# Refining an antibody against a dephospho-CoA kinase

The starting design was an antibody Fv modelled against helices, loops and a short stretch of strand on the GTP-dependent dephospho-CoA kinase of *Pyrobaculum arsenaticum*. All structures and binding effects here were computed, not measured.

Target: MTCYKLSRRRDLFAFPYPLTVWRDPPRSVEVVRDFVESYDIRHIYTVGDVVTRNFLEYGLAPTSVAVDEKTRRGIKVEGLGLYKRVIRVNNPPGYITEEAWAAVEEAVEGGVLIKVDGEEDMLSLAFIKLAPPRSVVAYGHYLGALVAIPVDWYRDSILRLFNYLEQCQQKA

Starting design: VH: EVQLLESGGDLVQPGGSLRLSCAASGFTFSSYAMSWVRQAPGKGLEWVSAISGSGGRTNYADSVKGRFTISRDNSQNTLYLQMNSLRVEDTAVYICAKEWMYWYGYFDYWGQGTLVTVSS VL: DIQMTQSPSSLSASVGDRVTITCRASQGISSWLAWFQQKPGKAPKSLIYAASKLEDKVPTQFSGSGSGTDFTLTISSLQPEDFATYYCQQYYDYPYTFGGGTKVEIK

This is the structural model for those sequences.
């Protein structure tokens, strides 16, 4: 039973961790593609509507994706039919709920679209924790960059952010 | 609708060369790794080669390494297999397969194949 | 190279029978295993991915299980249209490798 909420040091969660790509698409996706191919990355996970759309549109189809579709009404993410398993979860801002965590546990196996009612951004931490070796987790930075975390190099560093989360209690 | 149409299979003598093509449609070709899989008459499936969506990475089965070259032309939505120094044991139906994701390794669509016969 | 050992190589069964096909990897491959069905003269058809997840429109008599090195395809109640050869395939790493196949004949 795993549930977390953001407690303190929100600034550390907004830090532009390596790899951070300060280029507009399609260039941002091309940089990640070059990295994925150069380092034999096998699994690509995207969190967020914009990053997911760009990866699908510019030729780097992710292994699994998480989107909320709620906050980007003018943004159409084509290609989501690729994902044969769709999981819907509730995830309030600043949380990783039990159902969101379980959804990511399934999604790291591939072929999953997680549709989030609420905010999906914290799910990037769950993906970073749970992804197999040779994975990249990509999400958007609030200043407009693309962040792509190669878990083999940075998982342990990113997992220290869990010290700034509290375990939450799920009401039955 | 995803379609994979192979061509170029023929009868050739041992030591000969042949180039296979696979025309792809119904999906963004450059977004997916592609593979060749072969099946000798009456035998099982054998993976032959794969190429990344960009064409920047290739992989080969040991049985064909050094003799076969996989390539792709993303502007023409076409996958190729150049086969050199052909042997009798290369006789098979060669099947074009699309990986589900960029590098996932699971094939969600298959062509019908093109027959290559290597005999004297 | 990851060797996939599939058994049995063939079997005969009656409509309604439970059929079990096994596949063993020479090393751990997590859950990165697929099952395909192939009928004579046809391209392979995808049945199961990630060891246990059914492809779209695959009938529910098919199920997959296992992780690591030992995997099973089960047909819970064999139907006339299930006559075919079945292959497992690991996609853990290159070179991708297939099991030798299991020919299922219906009496």
């Amino acid at each position: 039973m795993t549930c977390y909420k953001l407690s303190r040091r929100r600034d550390l969660f907004a830090f532009p961790y390596p790899l951070t790509v300060w280029r507009d698409p399609p260039r941002s996706v091309e940089v990640v593609r070059d990295f994925v191919e150069s380092y034999d990355i096998r699994h690509i996970y995207t969190v967020g509507d914009v990053v997911t759309r760009n990866f699908l549109e510019y030729g780097l189809a992710p292994t699994s994706v998480a989107v909320d579709e709620k906050t980007r009404r003018g943004i159409k993410v084509e290609g989501l039919g690729l994902y044969k398993r769709v999981i819907r979860v509730n995830n309030p801002p600043g949380y990783i709920t039990e159902e969101a965590w379980a959804a990511v546990e399934e999604a790291v196996e591939g072929g999953v679209l997680i549709k989030v009612d609420g905010e999906e951004d914290m799910l990037s931490l769950a993906f970073i924790k749970l992804a197999p070796p040779r994975s990249v987790v990509a999400y958007g930075h609030y200043l407009g960059a693309l962040v792509a975390i190669p878990v083999d190099w940075y998982r342990d560093s990113i997992l220290r952010l869990f010290n700034y989360l509290e375990q939450c209690q799920q009401k039955a | 609708e995803v379609q994979l149409l192979e061509s170029g299979g023929d009868l050739v003598q041992p030591g000969g060369s042949l180039r296979l093509s696979c025309a792809a449609s119904g999906f963004t070709f450059s977004s997916y790794a592609m593979s060749w899989v072969r099946q000798a008459p009456g035998k099982g499936l054998e993976w032959v080669s794969a190429i990344s969506g960009s064409g920047g990475r290739t992989n080969y089965a040991d049985s064909v390494k050094g003799r076969f070259t996989i390539s792709r032309d993303n502007s023409q939505n076409t996958l190729y297999l150049q086969m050199n120094s052909l042997r009798v044991e290369d006789t098979a139906v060669y099947i074009c397969a699309k990986e589900w994701m960029y590098w996932y390794g699971y094939f969600d669509y298959w062509g019908q194949g093109t027959l290559v016969t290597v005999s004297s | 190279d990851i060797q996939m050992t599939q058994s049995p190589s063939s079997l005969s069964a009656s409509v309604g029978d439970r059929v079990t096909i096994t596949c063993r990897a020479s090393q751990g491959i997590s859950s990165w295993l697929a099952w395909f069905q192939q009928k004579p003269g046809k391209a392979p058809k995808s049945l199961i991915y990630a060891a246990s997840k059914l492809e779209d429109k695959v009938p529910t008599q098919f199920s997959g299980s296992g992780s690591g090195t030992d995997f099973t395809l089960t047909i819970s109640s064999l139907q006339p249209e299930d006559f075919a050869t079945y292959y497992c395939q690991q996609y853990y790493d290159y070179p991708y490798t297939f099991g030798g196949g299991t020919k299922v004949e219906i009496k």

Numbering is sequential along each chain. Antibody residues are labelled VH or VL, and unlabelled residues belong to the target.

The third VH loop, from VH Trp100 to VH Tyr104, formed the core of the interface, reaching target Glu37, Arg42, Ala61, Thr63 and Leu82. VH Ser52 and VH Ser54 hydrogen-bonded to Glu37, while VL supplied hydrogen bonds to Arg42 and salt bridges to Lys84, Glu106 and Arg134. Each variant was built on the best design so far, called the baseline.

## 1. VH Gly53 to Val, VL Trp32 to Gln

VH Gly53 had only grazed Glu37, whereas VL Trp32 lay against His43 and Pro132. Calculations indicated that the pair probably disfavored complex formation, and the baseline stayed.

VH Val53 reached Arg33 and bonded to Glu37 through its backbone, but VL Gln32 kept only faint contact with His43. Losing the broad indole surface may have outweighed the gains.

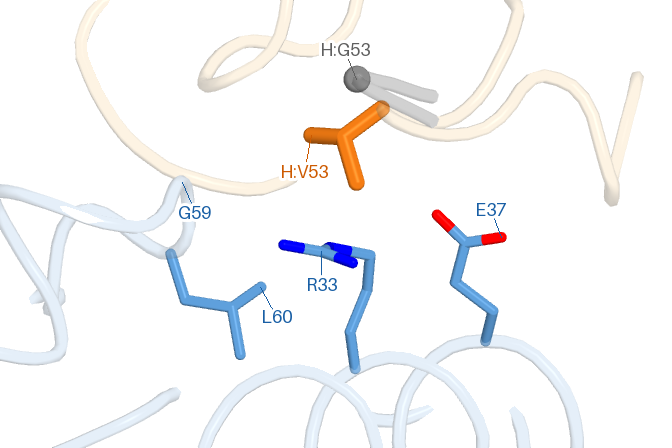
VH Gly53 to Val beside target Arg33, Glu37, Gly59 and Leu60, with the old residue gray, the new orange and the target's blue. Only one of the repeated predictions is pictured each time, with dashes for its possible hydrogen bonds; the discussion ignores those that don't recur across predictions.

## 2. VL Asp56 to Trp

VL Asp56 had rested against Lys84. Predicted affinity after the mutation was essentially unchanged, and it was not kept.

The tryptophan also touched Lys84 and added a hydrogen bond to its backbone, perhaps merely compensating for the negative charge removed beside that lysine.

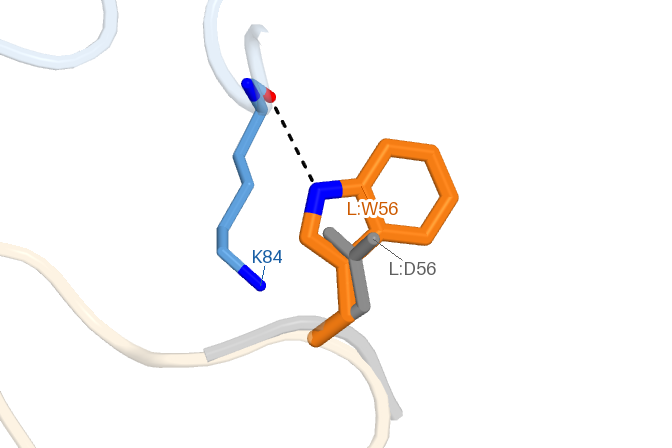
VL Asp56 to Trp beside target Lys84.

## 3. VH Ser31 to Tyr, VH Glu99 to Asp

VH Ser31 had touched only Gly59, and VH Glu99 had no lasting target contact. The computed outcome was strongly positive for binding, and this variant became the baseline.

VH Tyr31 spread across Leu56, Gly59, Ala61 and Leu82 and hydrogen-bonded to the Leu56 backbone. Covering this nonpolar patch plausibly helped. However, the pose also shifted, and VH Asp99, still without a target partner, could have acted indirectly.

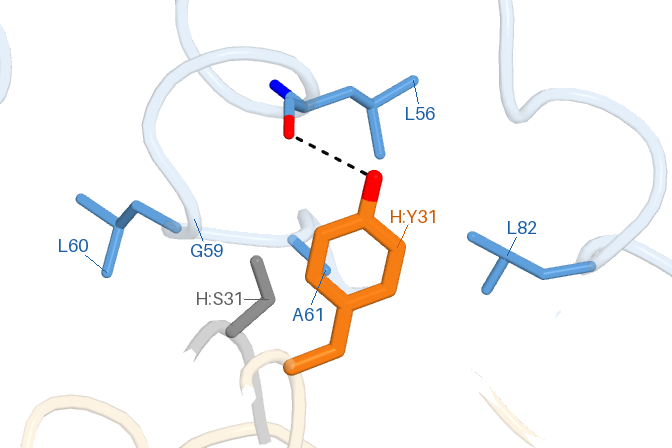
VH Ser31 to Tyr among target Leu56, Gly59, Ala61 and Leu82.

## 4. VH Tyr31 to Ser, VH Ala50 to Tyr

VH Tyr31 had covered that patch, while VH Ala50 made no consistent contact. The mutations pushed predicted binding downward and were discarded.

VH Ser31 reached only Gly59, and VH Tyr50 found no partner. The lost coverage was a likely cost, though the added bulk may also have disturbed the antibody.

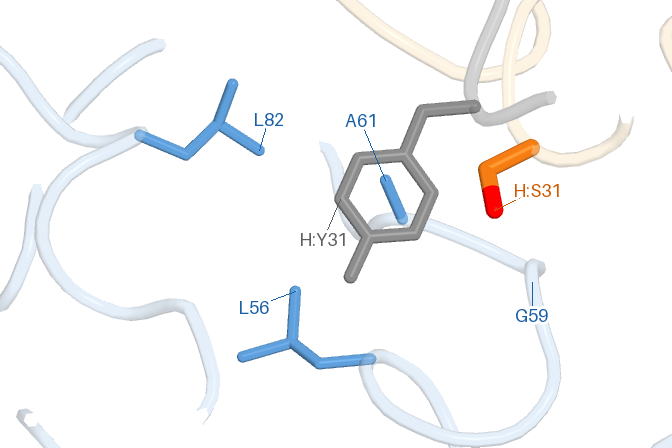
VH Tyr31 to Ser near target Leu56, Gly59, Ala61 and Leu82.

## 5. VH Ser54 to Tyr, VH Tyr104 to Ser, VL Tyr92 to Asp

VH Ser54 had bonded to Glu37, VH Tyr104 lay against Arg42 and His43, and VL Tyr92 engaged Arg42 and Arg134. The variant was predicted to bind less tightly than the baseline and was dropped.

VL Asp92 gained a salt bridge to Arg134, but VH Tyr54 traded the Glu37 bond for contact with Arg33, and VH Ser104 scarcely reached Arg42. Either loss could explain the result.

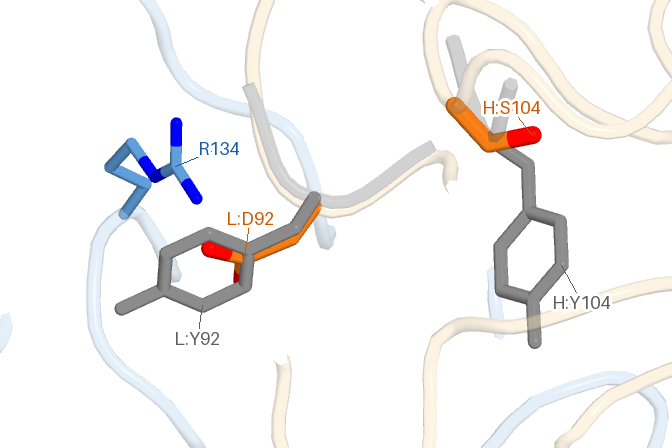
VL Tyr92 to Asp and VH Tyr104 to Ser with target Arg134, the old binder overlaid on the new pose.

## 6. VH Ser52 to Arg, VH Tyr104 to Leu, VL Asp93 to Glu

VH Ser52 had bonded to Glu37, VH Tyr104 met Arg42 and His43, and VL Asp93 sat near the similarly charged Asp40. With these mutations, modelled association deteriorated sharply, and none was kept.

VH Arg52 formed a salt bridge with Asp40 and bonded to the backbones of Val36 and Ile41, but lost the Glu37 hydrogen bond. VH Leu104 retained only its backbone bond to Arg42, and VL Glu93 made marginal contacts. The new polar links apparently could not replace a small hydrogen-bond donor and an aromatic ring.

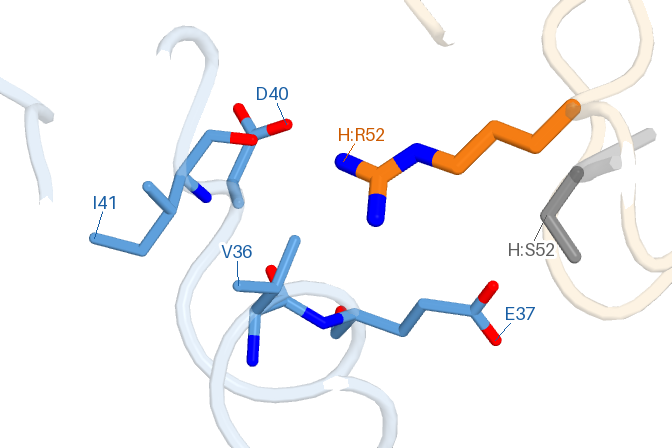
VH Ser52 to Arg with target Val36, Glu37, Asp40 and Ile41.

## 7. VH Tyr31 to Ser, VH Asn59 to Tyr, VH Trp103 to Phe, VL Ser30 to Arg

VH Tyr31 had covered the Leu56 patch and VH Trp103 bonded to Asp40, while the other two lacked stable contacts. Calculations indicated that the combination favored complex formation, making it the baseline.

The pose shifted. VH Tyr59 hydrogen-bonded to Asp40, VH Phe103 settled against Glu37 and Arg42, and VL Arg30 formed a salt bridge with Glu109. VH Trp100 also gained contact with Leu82 and Lys84. Together these gains seemingly outweighed the smaller reach of VH Ser31, although no mutation was isolated.

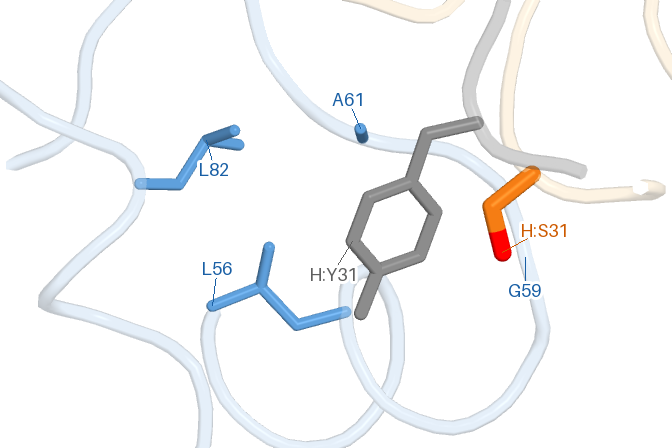
VH Tyr31 to Ser with target Leu56, Gly59, Ala61 and Leu82.

## 8. VH Ser54 to Thr, VH Met101 to Phe, VL Tyr92 to Glu

VH Ser54 had bonded to Glu37, VH Met101 lay among Thr63, Leu82 and Tyr83, and VL Tyr92 now just brushed Arg42. Predicted affinity was about the same, so the baseline stood.

VH Thr54 preserved the Glu37 bond, as its hydroxyl allowed. VH Phe101 additionally reached Pro62 and Gly111, while VL Glu92 hardly met Arg134. Losses elsewhere, including the bond from VL Tyr96 to Arg42, may have cancelled any gain.

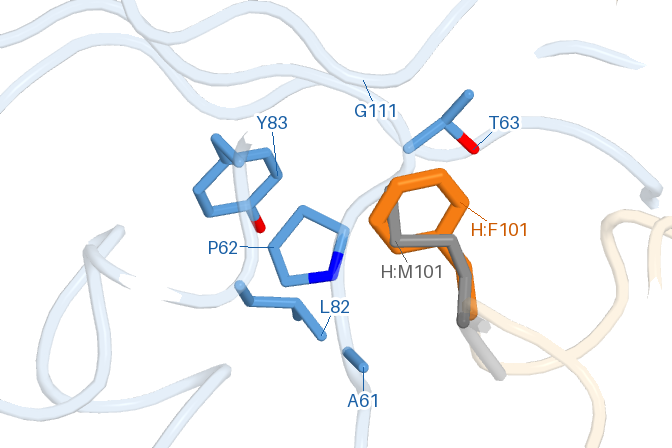
VH Met101 to Phe among target Pro62, Thr63, Leu82, Tyr83 and Gly111.

## 9. VH Met101 to Phe, VH Tyr104 to Trp, VL Tyr92 to Asp

VH Met101 and VL Tyr92 began as before, and VH Tyr104 touched Thr63, Gly110 and the Glu109 backbone. The computed outcome was flat for binding, and the variant was set aside.

VH Phe101 again broadened its contacts, VH Trp104 hydrogen-bonded to His43, and VL Asp92 paired with Arg134. VH Tyr59 lost its Asp40 bond, possibly offsetting these additions.

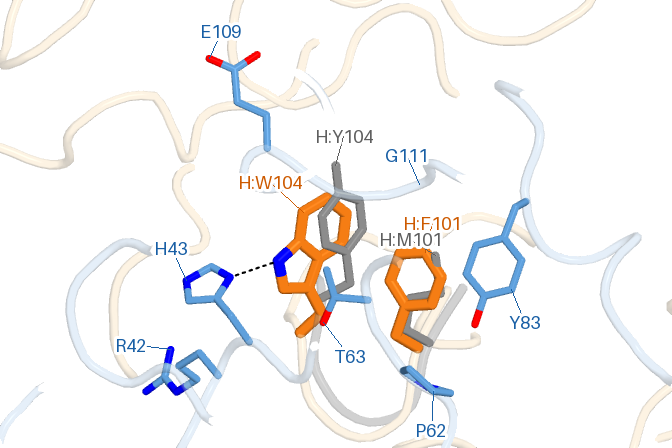
VH Met101 to Phe and VH Tyr104 to Trp near target His43, Pro62, Thr63, Tyr83 and Glu109.

## 10. VH Lys98 to Arg, VH Met101 to Phe, VL Tyr92 to Asn

VH Lys98 had no persistent contact, VH Met101 sat by Thr63 and Leu82, and VL Tyr92 skimmed Arg42. The mutations pushed expected binding downward and were not retained.

VH Arg98 only grazed Leu82, VH Phe101 sat as in earlier variants, and the VL Asn92 backbone bonded to Arg42. VH Tyr102 lost its backbone pairing with Ala61, suggesting that the central loop had been disturbed, perhaps by the arginine at its base.

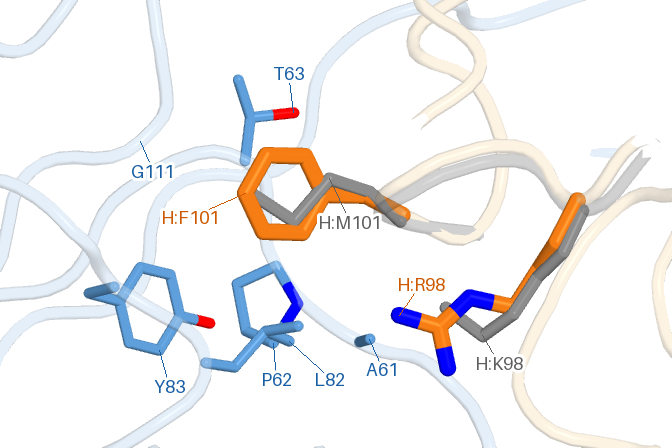
VH Met101 to Phe and VH Lys98 to Arg near target Ala61, Thr63, Leu82 and Tyr83.

## 11. VH Ala33 to Ser, VH Arg57 to Lys, VH Met101 to Phe, VL Tyr92 to Glu

VH Ala33 had no regular partner, VH Arg57 held Glu37 and Asp40, and the other two began as before. This variant was predicted to bind more tightly and became the baseline.

VH Phe101 made its wider contacts, the VL Glu92 backbone bonded to Arg134, and VL Lys53 gained a salt bridge to Glu109. VH Ser33 remained unengaged, and VH Lys57 touched Glu37 without the Asp40 salt bridge. Because variant 8 shared two of these mutations without benefit, the contacts did not clearly explain the gain.

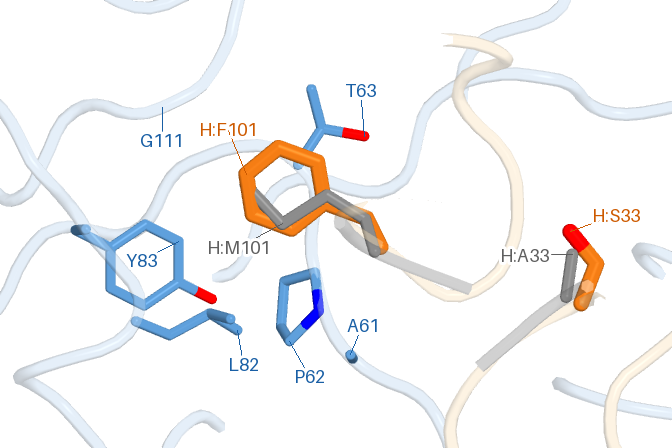
VH Met101 to Phe and VH Ala33 to Ser with target Pro62, Thr63, Leu82 and Tyr83.

## 12. VH Ser33 to Ala, VL Ser31 to Thr

VH Ser33 had no steady partner, and VL Ser31 lightly brushed Glu109. With both mutations, modelled association seemed to hold, and the baseline remained.

Neither position changed its contacts, suggesting that VH Ser33 had contributed little to the previous gain.

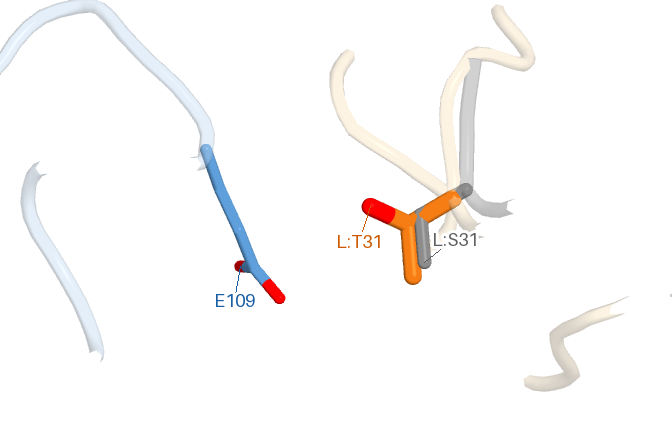
VL Ser31 to Thr beside target Glu109.

## 13. VH Ser30 to Arg, VH Ser33 to Ala

VH Ser30 had made glancing contact with Gly59, and VH Ser33 was unengaged. Calculations indicated that the pair was neutral toward complex formation, and it was not adopted.

VH Ala33 found no partner, while VH Arg30 hydrogen-bonded to the Glu57 backbone. Such a bond may only repay the cost of ordering a long, flexible side chain.

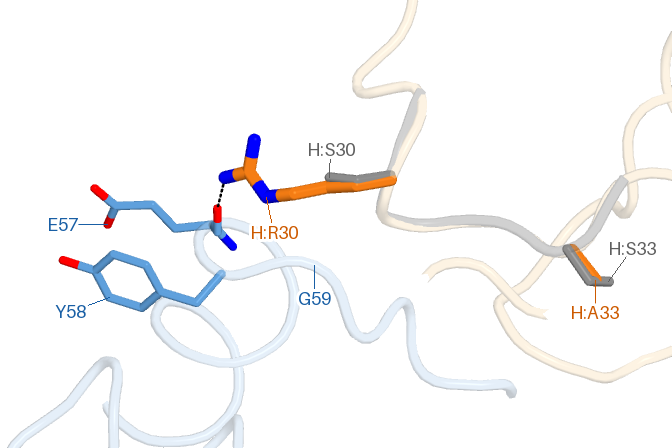
VH Ser30 to Arg and VH Ser33 to Ala with target Glu57, Tyr58 and Gly59.

## 14. VH Phe103 to Tyr

VH Phe103 had lain against Val36, Glu37 and Arg42. Predicted affinity was effectively unchanged, and phenylalanine stayed.

The tyrosine met the same residues without a new hydrogen bond to the target, so the shared ring probably did the work.

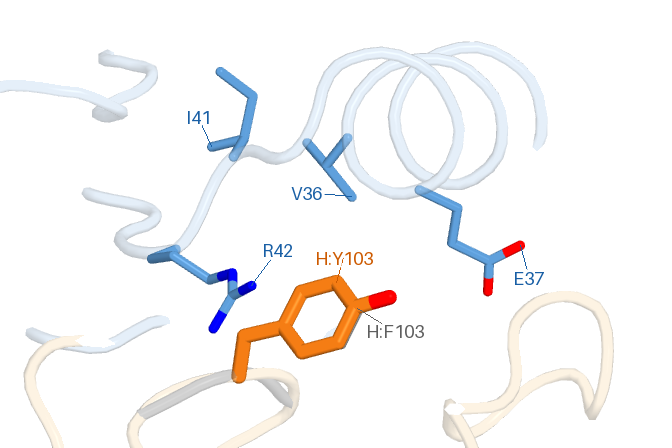
VH Phe103 to Tyr among target Val36, Glu37, Ile41 and Arg42.

## The resulting design

Variant 11 was the best overall, with a confidently modelled interface and far better predicted binding than the start. In VH it carried Ala33 to Ser, Arg57 to Lys, Asn59 to Tyr, Glu99 to Asp, Met101 to Phe and Trp103 to Phe. In VL it carried Ser30 to Arg and Tyr92 to Glu.

Final design: VH: EVQLLESGGDLVQPGGSLRLSCAASGFTFSSYSMSWVRQAPGKGLEWVSAISGSGGKTYYADSVKGRFTISRDNSQNTLYLQMNSLRVEDTAVYICAKDWFYFYGYFDYWGQGTLVTVSS VL: DIQMTQSPSSLSASVGDRVTITCRASQGIRSWLAWFQQKPGKAPKSLIYAASKLEDKVPTQFSGSGSGTDFTLTISSLQPEDFATYYCQQYEDYPYTFGGGTKVEIK

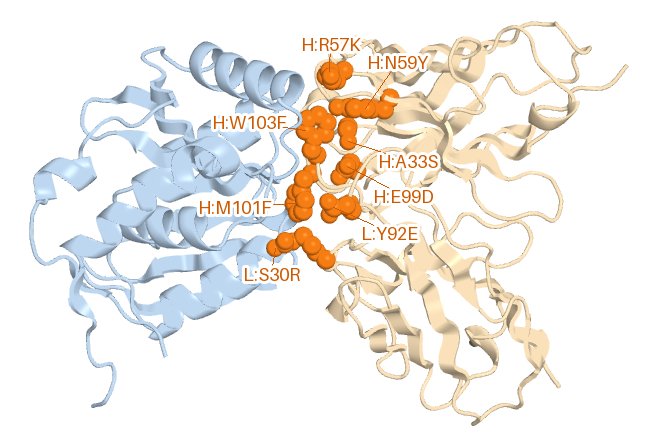
The final complex, with the target pale blue, the binder pale orange and side chains that differ from the start as orange spheres.

## What this target wants

The predictions favored an aromatic central loop: VH Trp100 and VH Phe101 around Leu82, VH Tyr102 paired with the Ala61 backbone, Phe or Tyr at VH 103 against Glu37 and Arg42, and Tyr or Trp at VH 104 near His43.

Around that core, they favored small hydroxyl side chains at VH 52 and VH 54 for Glu37, and probably a broad ring at VL 32. Complementary charges completed the interface, with acidic VL residues facing Lys84, Arg42 and Arg134, and a basic one near Glu109.

Changes to avoid, although each was tested only in combination, were bulky replacements at VH 52 or VH 54, removal of the ring at VH 104, and disturbance of the central loop's backbone pairing. An extra hydrogen bond or salt bridge was no guarantee of tighter predicted binding.